# Reading a minibinder interface on NuoE

A tryptophan set in a loop was the landmark of this site on the target, bacterial NADH-quinone oxidoreductase subunit NuoE. Facing it was a helical minibinder of 64 residues.

Target: MLSEEERREIGEDLEHTPTREAATIDALKVVQRHRGWVSDEAMEDIAGELGISTAELERVATYYNLIFRQPVGKHVIFVCDSISCYLTGQESVMEYLMRKLDIKLGETTTDGQFTLLPTVCLGHCEQAPVMMLDWEIIGNLNEERIDQALADAMAKEGP

Starting binder: GPLELNARAAAMNMKELKQEMYRYLVLKAEAIDSGEPSSYYYFNFMVYDQMLARHYIEKKAAQQ

Each mutant was made from the best design so far and ranked against it. Every structure and change in binding below was computed, not observed in an experiment.

## Mutant 1: K28M, M46F, Q50N

With K28M, M46F and Q50N, the binder was predicted to associate less readily than the starting design. Binder Lys28 had formed a salt bridge with target Glu21, which methionine cannot do. Met46 had only grazed the target, and Gln50 had rested on its landmark Trp135. No reliable pose emerged to explain the loss.

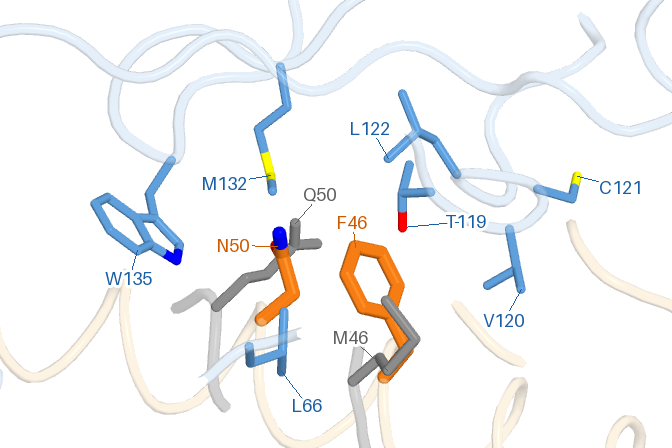
M46F and Q50N near target Leu66, Val120 and Trp135, with old side chains gray, new ones orange and target residues blue. Each close-up shows one of several predicted models, with close polar atoms joined by dashes; the text counts only contacts that most of the models share.

## Mutant 2: L3F, K28R, A53L

When L3F, K28R and A53L went in, predicted affinity fell. Arginine preserved the charge facing target Glu21, so its shape, or the added bulk near target Glu126 and Trp135, may have been responsible. The binder's placement was uncertain.

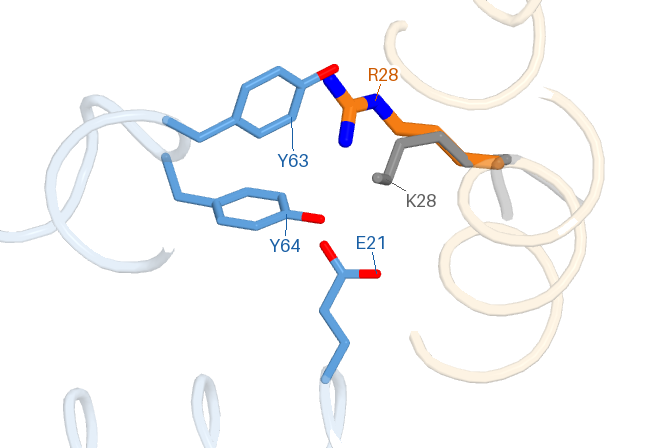
K28R laid onto the earlier pose, beside target Glu21, Tyr63 and Tyr64.

## Mutant 3: K28L, L52E, A53I

The complex bearing K28L, L52E and A53I was modelled as looser, with no trustworthy geometry. Leucine could not pair with target Glu21, though the acid near target Lys29 or the branched side chain by Trp135 might also have hurt.

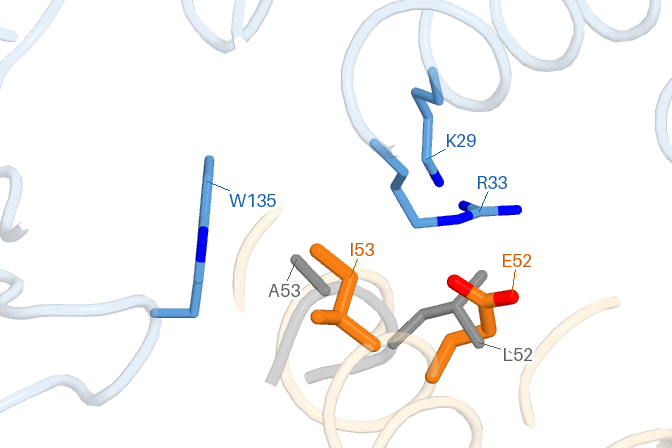
A53I and L52E near target Lys29, Arg33 and Trp135.

## Mutant 4: P2E, N6E, K28M

For P2E, N6E and K28M, computed binding was weaker. The edits replaced Asn6, which had hydrogen-bonded to target His124, added negative charge near target Glu126 and again removed the lysine. Without a dependable pose, each remained suspect.

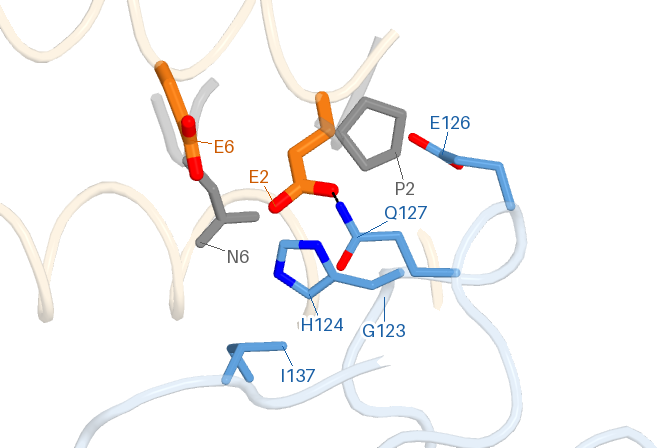
P2E and N6E near target Gly123, His124 and Glu126.

## Mutant 5: L3Y, Y56W

L3Y and Y56W seemed to leave predicted affinity where it was. Binder Tyr3 gained a backbone hydrogen bond to target Glu126, and Trp56 lay against target Arg33 as tyrosine had. Neither edit was kept.

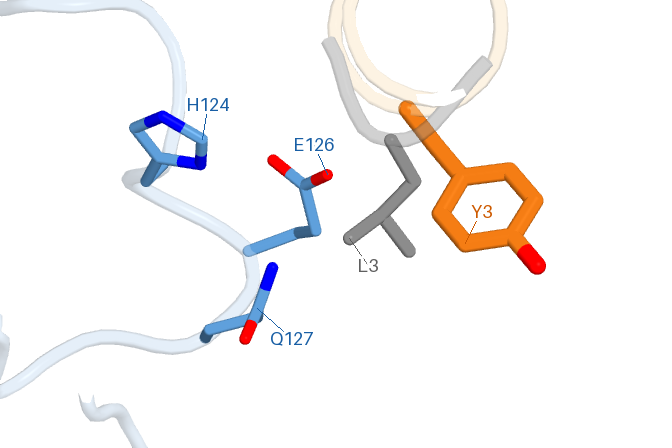
L3Y beside target His124, Glu126 and Gln127.

## Mutant 6: Y22E, Y42F, A53L

The Y22E, Y42F and A53L mutant was expected to associate less readily, and its pose was unresolved. Binder Tyr22 had covered target Thr17, Pro18 and Ala22 and hydrogen-bonded to Asp26, which glutamate might repel. Phe42 lacked the hydroxyl that had probably linked tyrosine to target Tyr63 and Asn65.

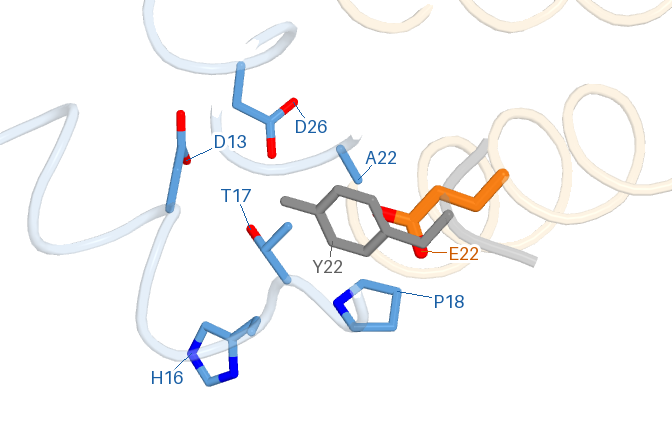
Y22E near target Pro18, Ala22 and Asp26.

## Mutant 7: Y22W, V26W, Y42L

Putting in Y22W, V26W and Y42L lowered predicted affinity. Both tryptophans replaced residues touching target Pro18, while leucine removed a ring from target Tyr63 and Tyr64. Crowding or lost packing was plausible, but no firm pose settled it.

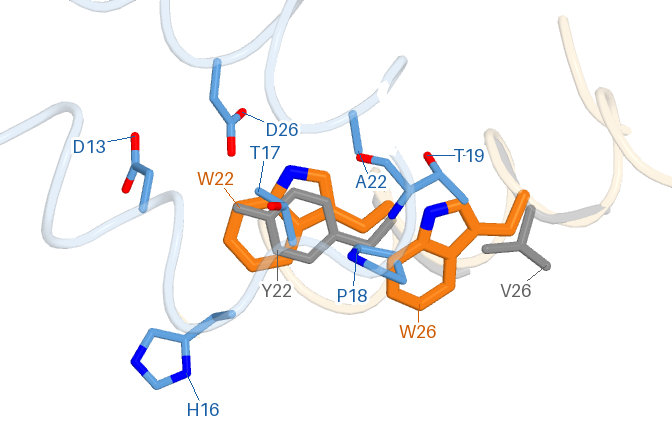
Y22W and V26W laid onto the earlier pose, near target Thr17, Pro18 and Ala22.

## Mutant 8: L3Y, L25E

With L3Y and L25E, the modelled complex was likely looser, and its arrangement unclear. L3Y had been tolerated in mutant 5, so suspicion fell on L25E. Leucine had nestled against target Ala22, Ile25 and Tyr64, where burying a charge would probably be costly.

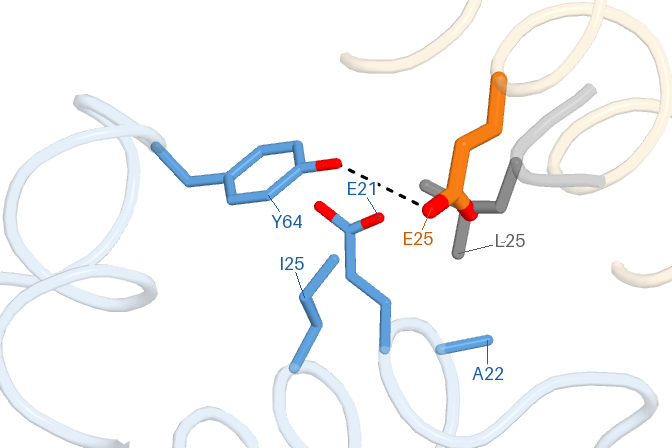
L25E among target Glu21, Ala22, Ile25 and Tyr64.

## Mutant 9: A53D

Here A53D was assessed alone, and predicted binding was stronger. Alanine had simply touched target Trp135. Aspartate kept that contact and formed salt bridges with target Lys29 and Arg33, suggesting that this basic patch rewarded an acid. This became the best design so far.

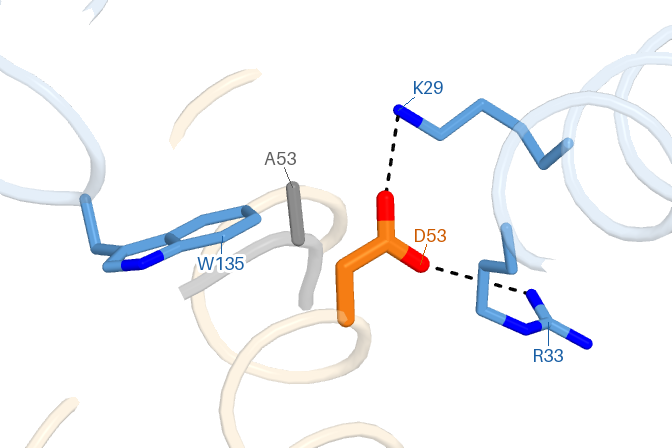
A53D beside target Lys29, Arg33 and Trp135.

## Mutant 10: L3N

L3N appeared to leave computed affinity unchanged. Leucine had only brushed the target, whereas asparagine hydrogen-bonded to its Glu126. Such a bond may merely replace one to water, and the edit was dropped.

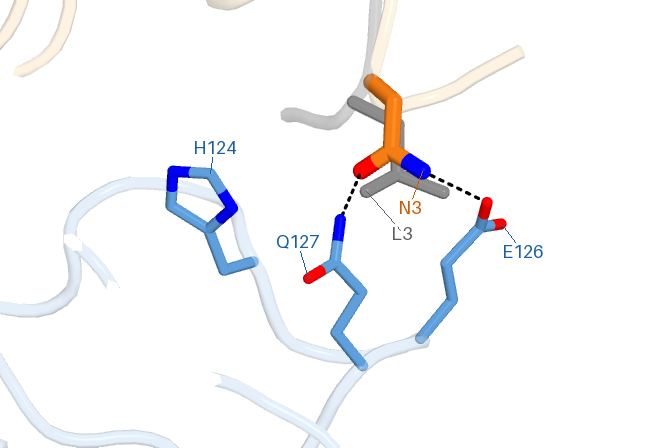
L3N near target Glu126 and Gln127, with the old binder laid onto the new pose.

## Mutant 11: F45I, D49E, R54V

Carrying F45I, D49E and R54V, the binder was predicted to associate less readily. Ile45 gave up most of phenylalanine's packing against target Ile25 and Tyr64. Glu49 still paired with target Lys29 but came near the like-charged Asp26. Either could have mattered, while Val54 stayed on target Trp135.

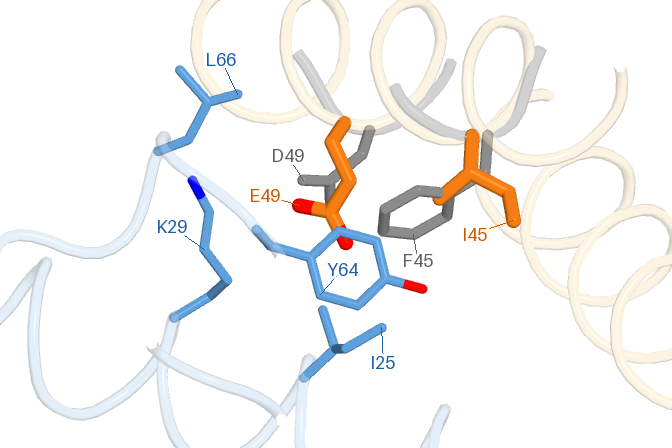
D49E and F45I near target Ile25, Lys29 and Tyr64, with the old binder laid onto the new pose.

## Mutant 12: L25F, Q50M, M51F

When L25F, Q50M and M51F were introduced, predicted affinity fell sharply. Leu25 had sat against target Ala22, Ile25 and Tyr64, and the other two near target Trp135. With no credible pose, the contacts could not explain the drop.

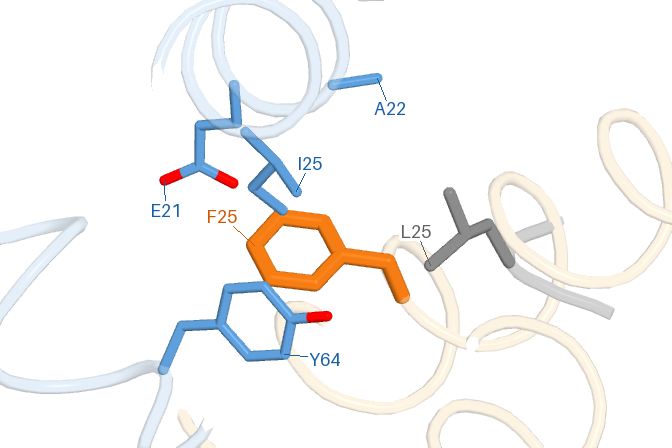
L25F near target Ala22, Ile25 and Tyr64.

## Mutant 13: P2S, R54M, I57Y

The complex with P2S, R54M and I57Y was computed to be about as tight as before. Ser2 traded proline's packing for hydrogen bonds to target Gly123 and Glu126, while Met54 and Tyr57 stayed against target Trp135. None was carried forward.

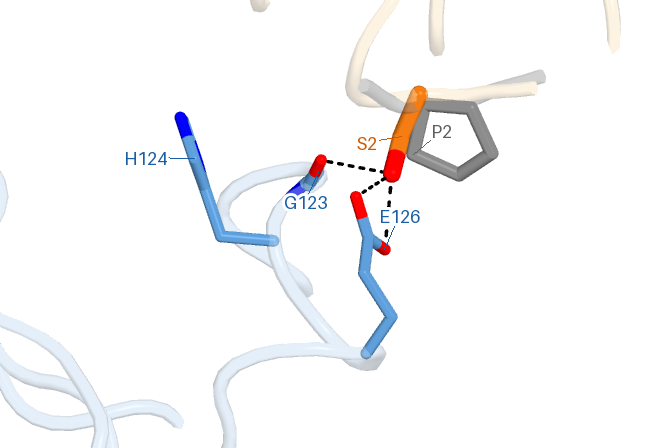
P2S near target Gly123, His124 and Glu126, with the old binder laid onto the new pose.

## Mutant 14: V26W

For V26W on its own, predicted binding was far weaker. Valine had rested against target Pro18, and the much larger indole probably did not fit, although the mutant could not be placed reliably.

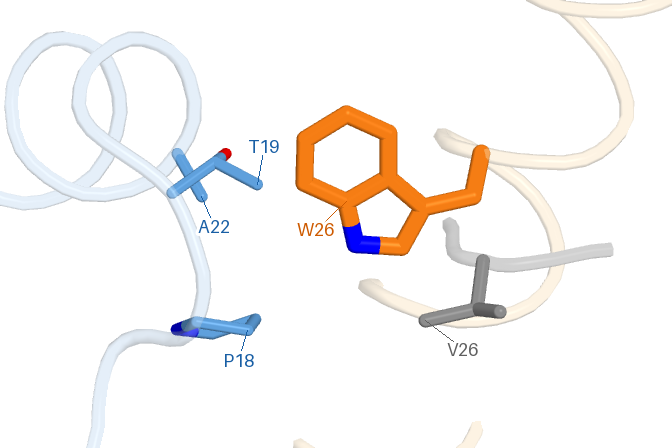
V26W beside target Pro18, Thr19 and Ala22.

## Mutant 15: Y22W, F45Y, R54K

Y22W, F45Y and R54K seemed to leave predicted affinity much higher. Trp22 lost the hydrogen bond to target Asp26 but spread across Asp13, His16, Thr17 and Pro18. Tyr45 kept target Tyr64 and exchanged Ile25 for Leu66, Lys54 remained on target Trp135, and binder Leu3 gained contacts with target Gln127 and Ile137.

All three edits were carried forward, with credit undivided. In hindsight, Y22W was probably not the trouble in mutant 7.

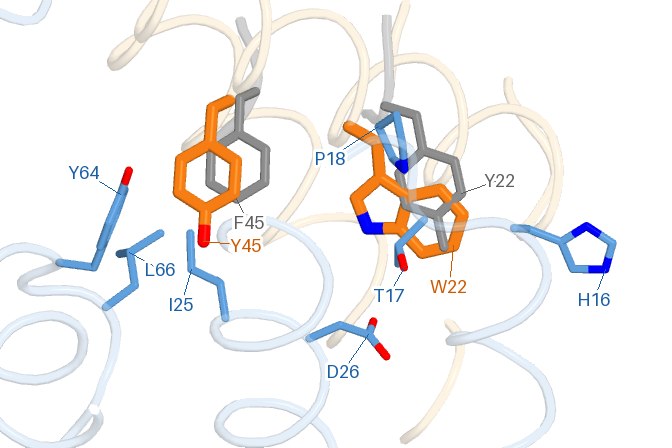
Y22W and F45Y with target His16, Pro18, Tyr64 and Leu66.

## Mutant 16: D49Q, Q50L

The D49Q and Q50L mutant was modelled as associating far less readily. Gln49 kept its packing but lost the salt bridge to target Lys29, and Leu50 touched target Leu66 instead of Phe78. The binder's first helix also shed contacts, so the missing charge was only one plausible cause.

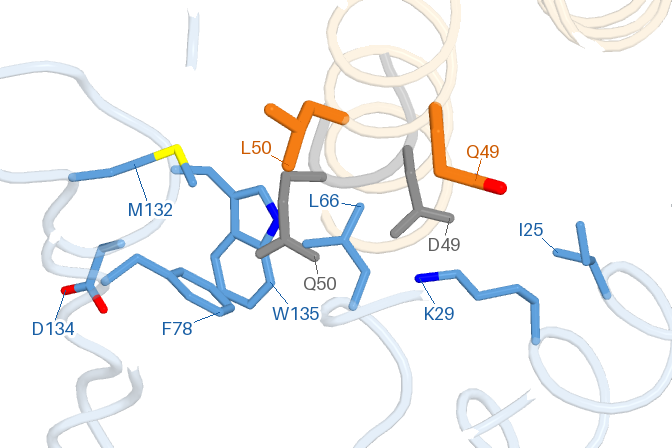
Q50L and D49Q near target Lys29, Leu66, Phe78 and Trp135.

## Mutant 17: N6Q, L25A

Once N6Q and L25A were in, predicted affinity dropped steeply. Gln6 kept a hydrogen bond to the target backbone at Ile137 but lost that at Trp135. Ala25 no longer reached target Ala22 or Ile25, probably leaving that hydrophobic patch underfilled.

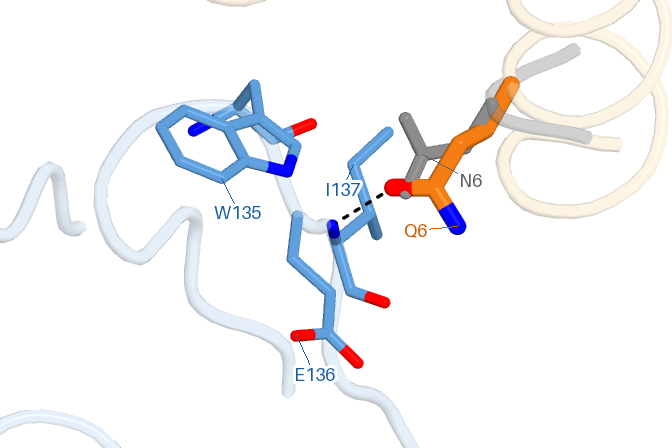
N6Q alongside target Trp135, Glu136 and Ile137.

## Mutant 18: V26Y, M51V, K54M

The complex bearing V26Y, M51V and K54M was predicted to be far looser and had no convincing pose. Another large ring facing target Pro18 echoed mutant 14, though the two edits beside target Trp135 could have contributed.

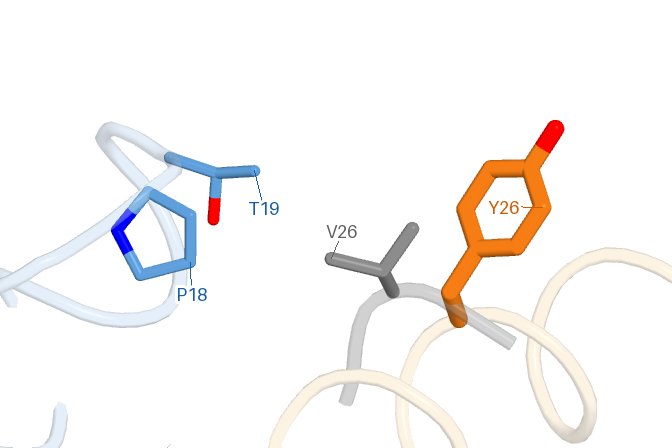
V26Y beside target Pro18 and Thr19.

## Mutant 19: L25Y, Q50L

For L25Y with Q50L, computed binding was stronger, and both edits were kept. Tyr25 retained leucine's contacts, added target Pro18 and Thr19, and hydrogen-bonded to Thr19 and Glu21. Leu50 lay among target Leu66, Phe78, Met132 and Trp135, while binder Trp22 shifted toward target Ala22 and Ile25.

The tyrosine hydroxyl might explain the contrast with L25F, and D49Q now looked the likelier problem in mutant 16, but neither edit was isolated.

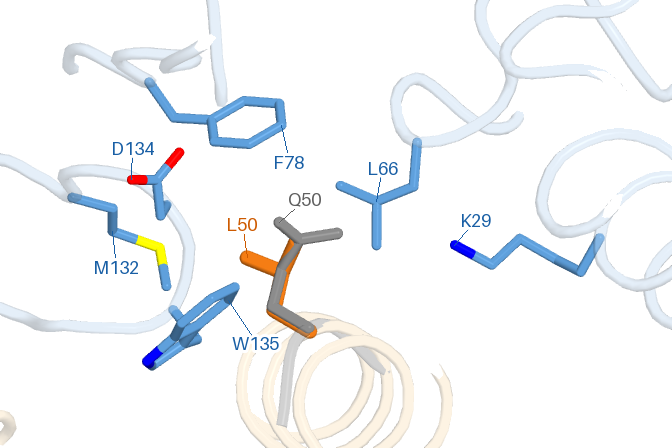
Q50L among target Leu66, Phe78, Met132 and Trp135.

## What this target wants from a binder

Mutant 19 was the overall best, predicted to bind far better than the start. It carried Y22W, L25Y, F45Y, Q50L, A53D and R54K.

Final binder: GPLELNARAAAMNMKELKQEMWRYYVLKAEAIDSGEPSSYYYFNYMVYDLMLDKHYIEKKAAQQ

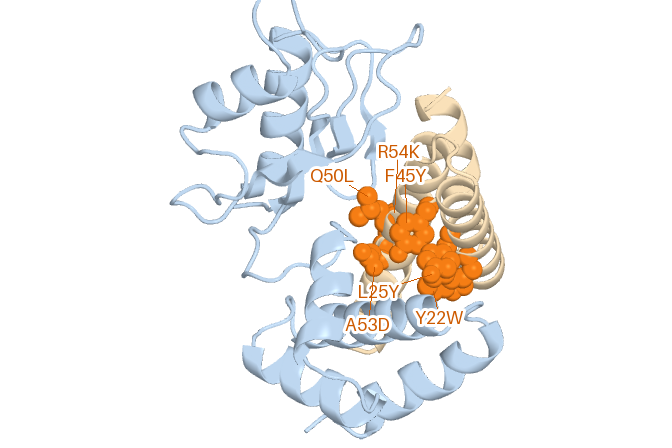
The whole final complex, target pale blue and binder pale orange, with side chains that differ from the start as orange spheres.

The predictions favored aspartates at binder positions 49 and 53, facing target Lys29, with the cleanest evidence at 53. In combination with other edits, they favored Trp22 and Tyr25 over target Pro18 to Ile25, an aromatic ring at binder position 45, and Leu50 in the hydrophobic patch by target Trp135. Binder Asn6, Lys28 and Tyr42 supplied hydrogen bonds, and Phe43 and Met46 added packing, while positions 2, 3, 54, 56 and 57 tolerated some variation.

The clearest thing to avoid was a bulky ring at binder position 26, where compact valine suited target Pro18. Less directly, the predictions argued against glutamate or alanine at binder position 25, lengthening or neutralizing Asp49, and replacing Asn6, Lys28 or Tyr42.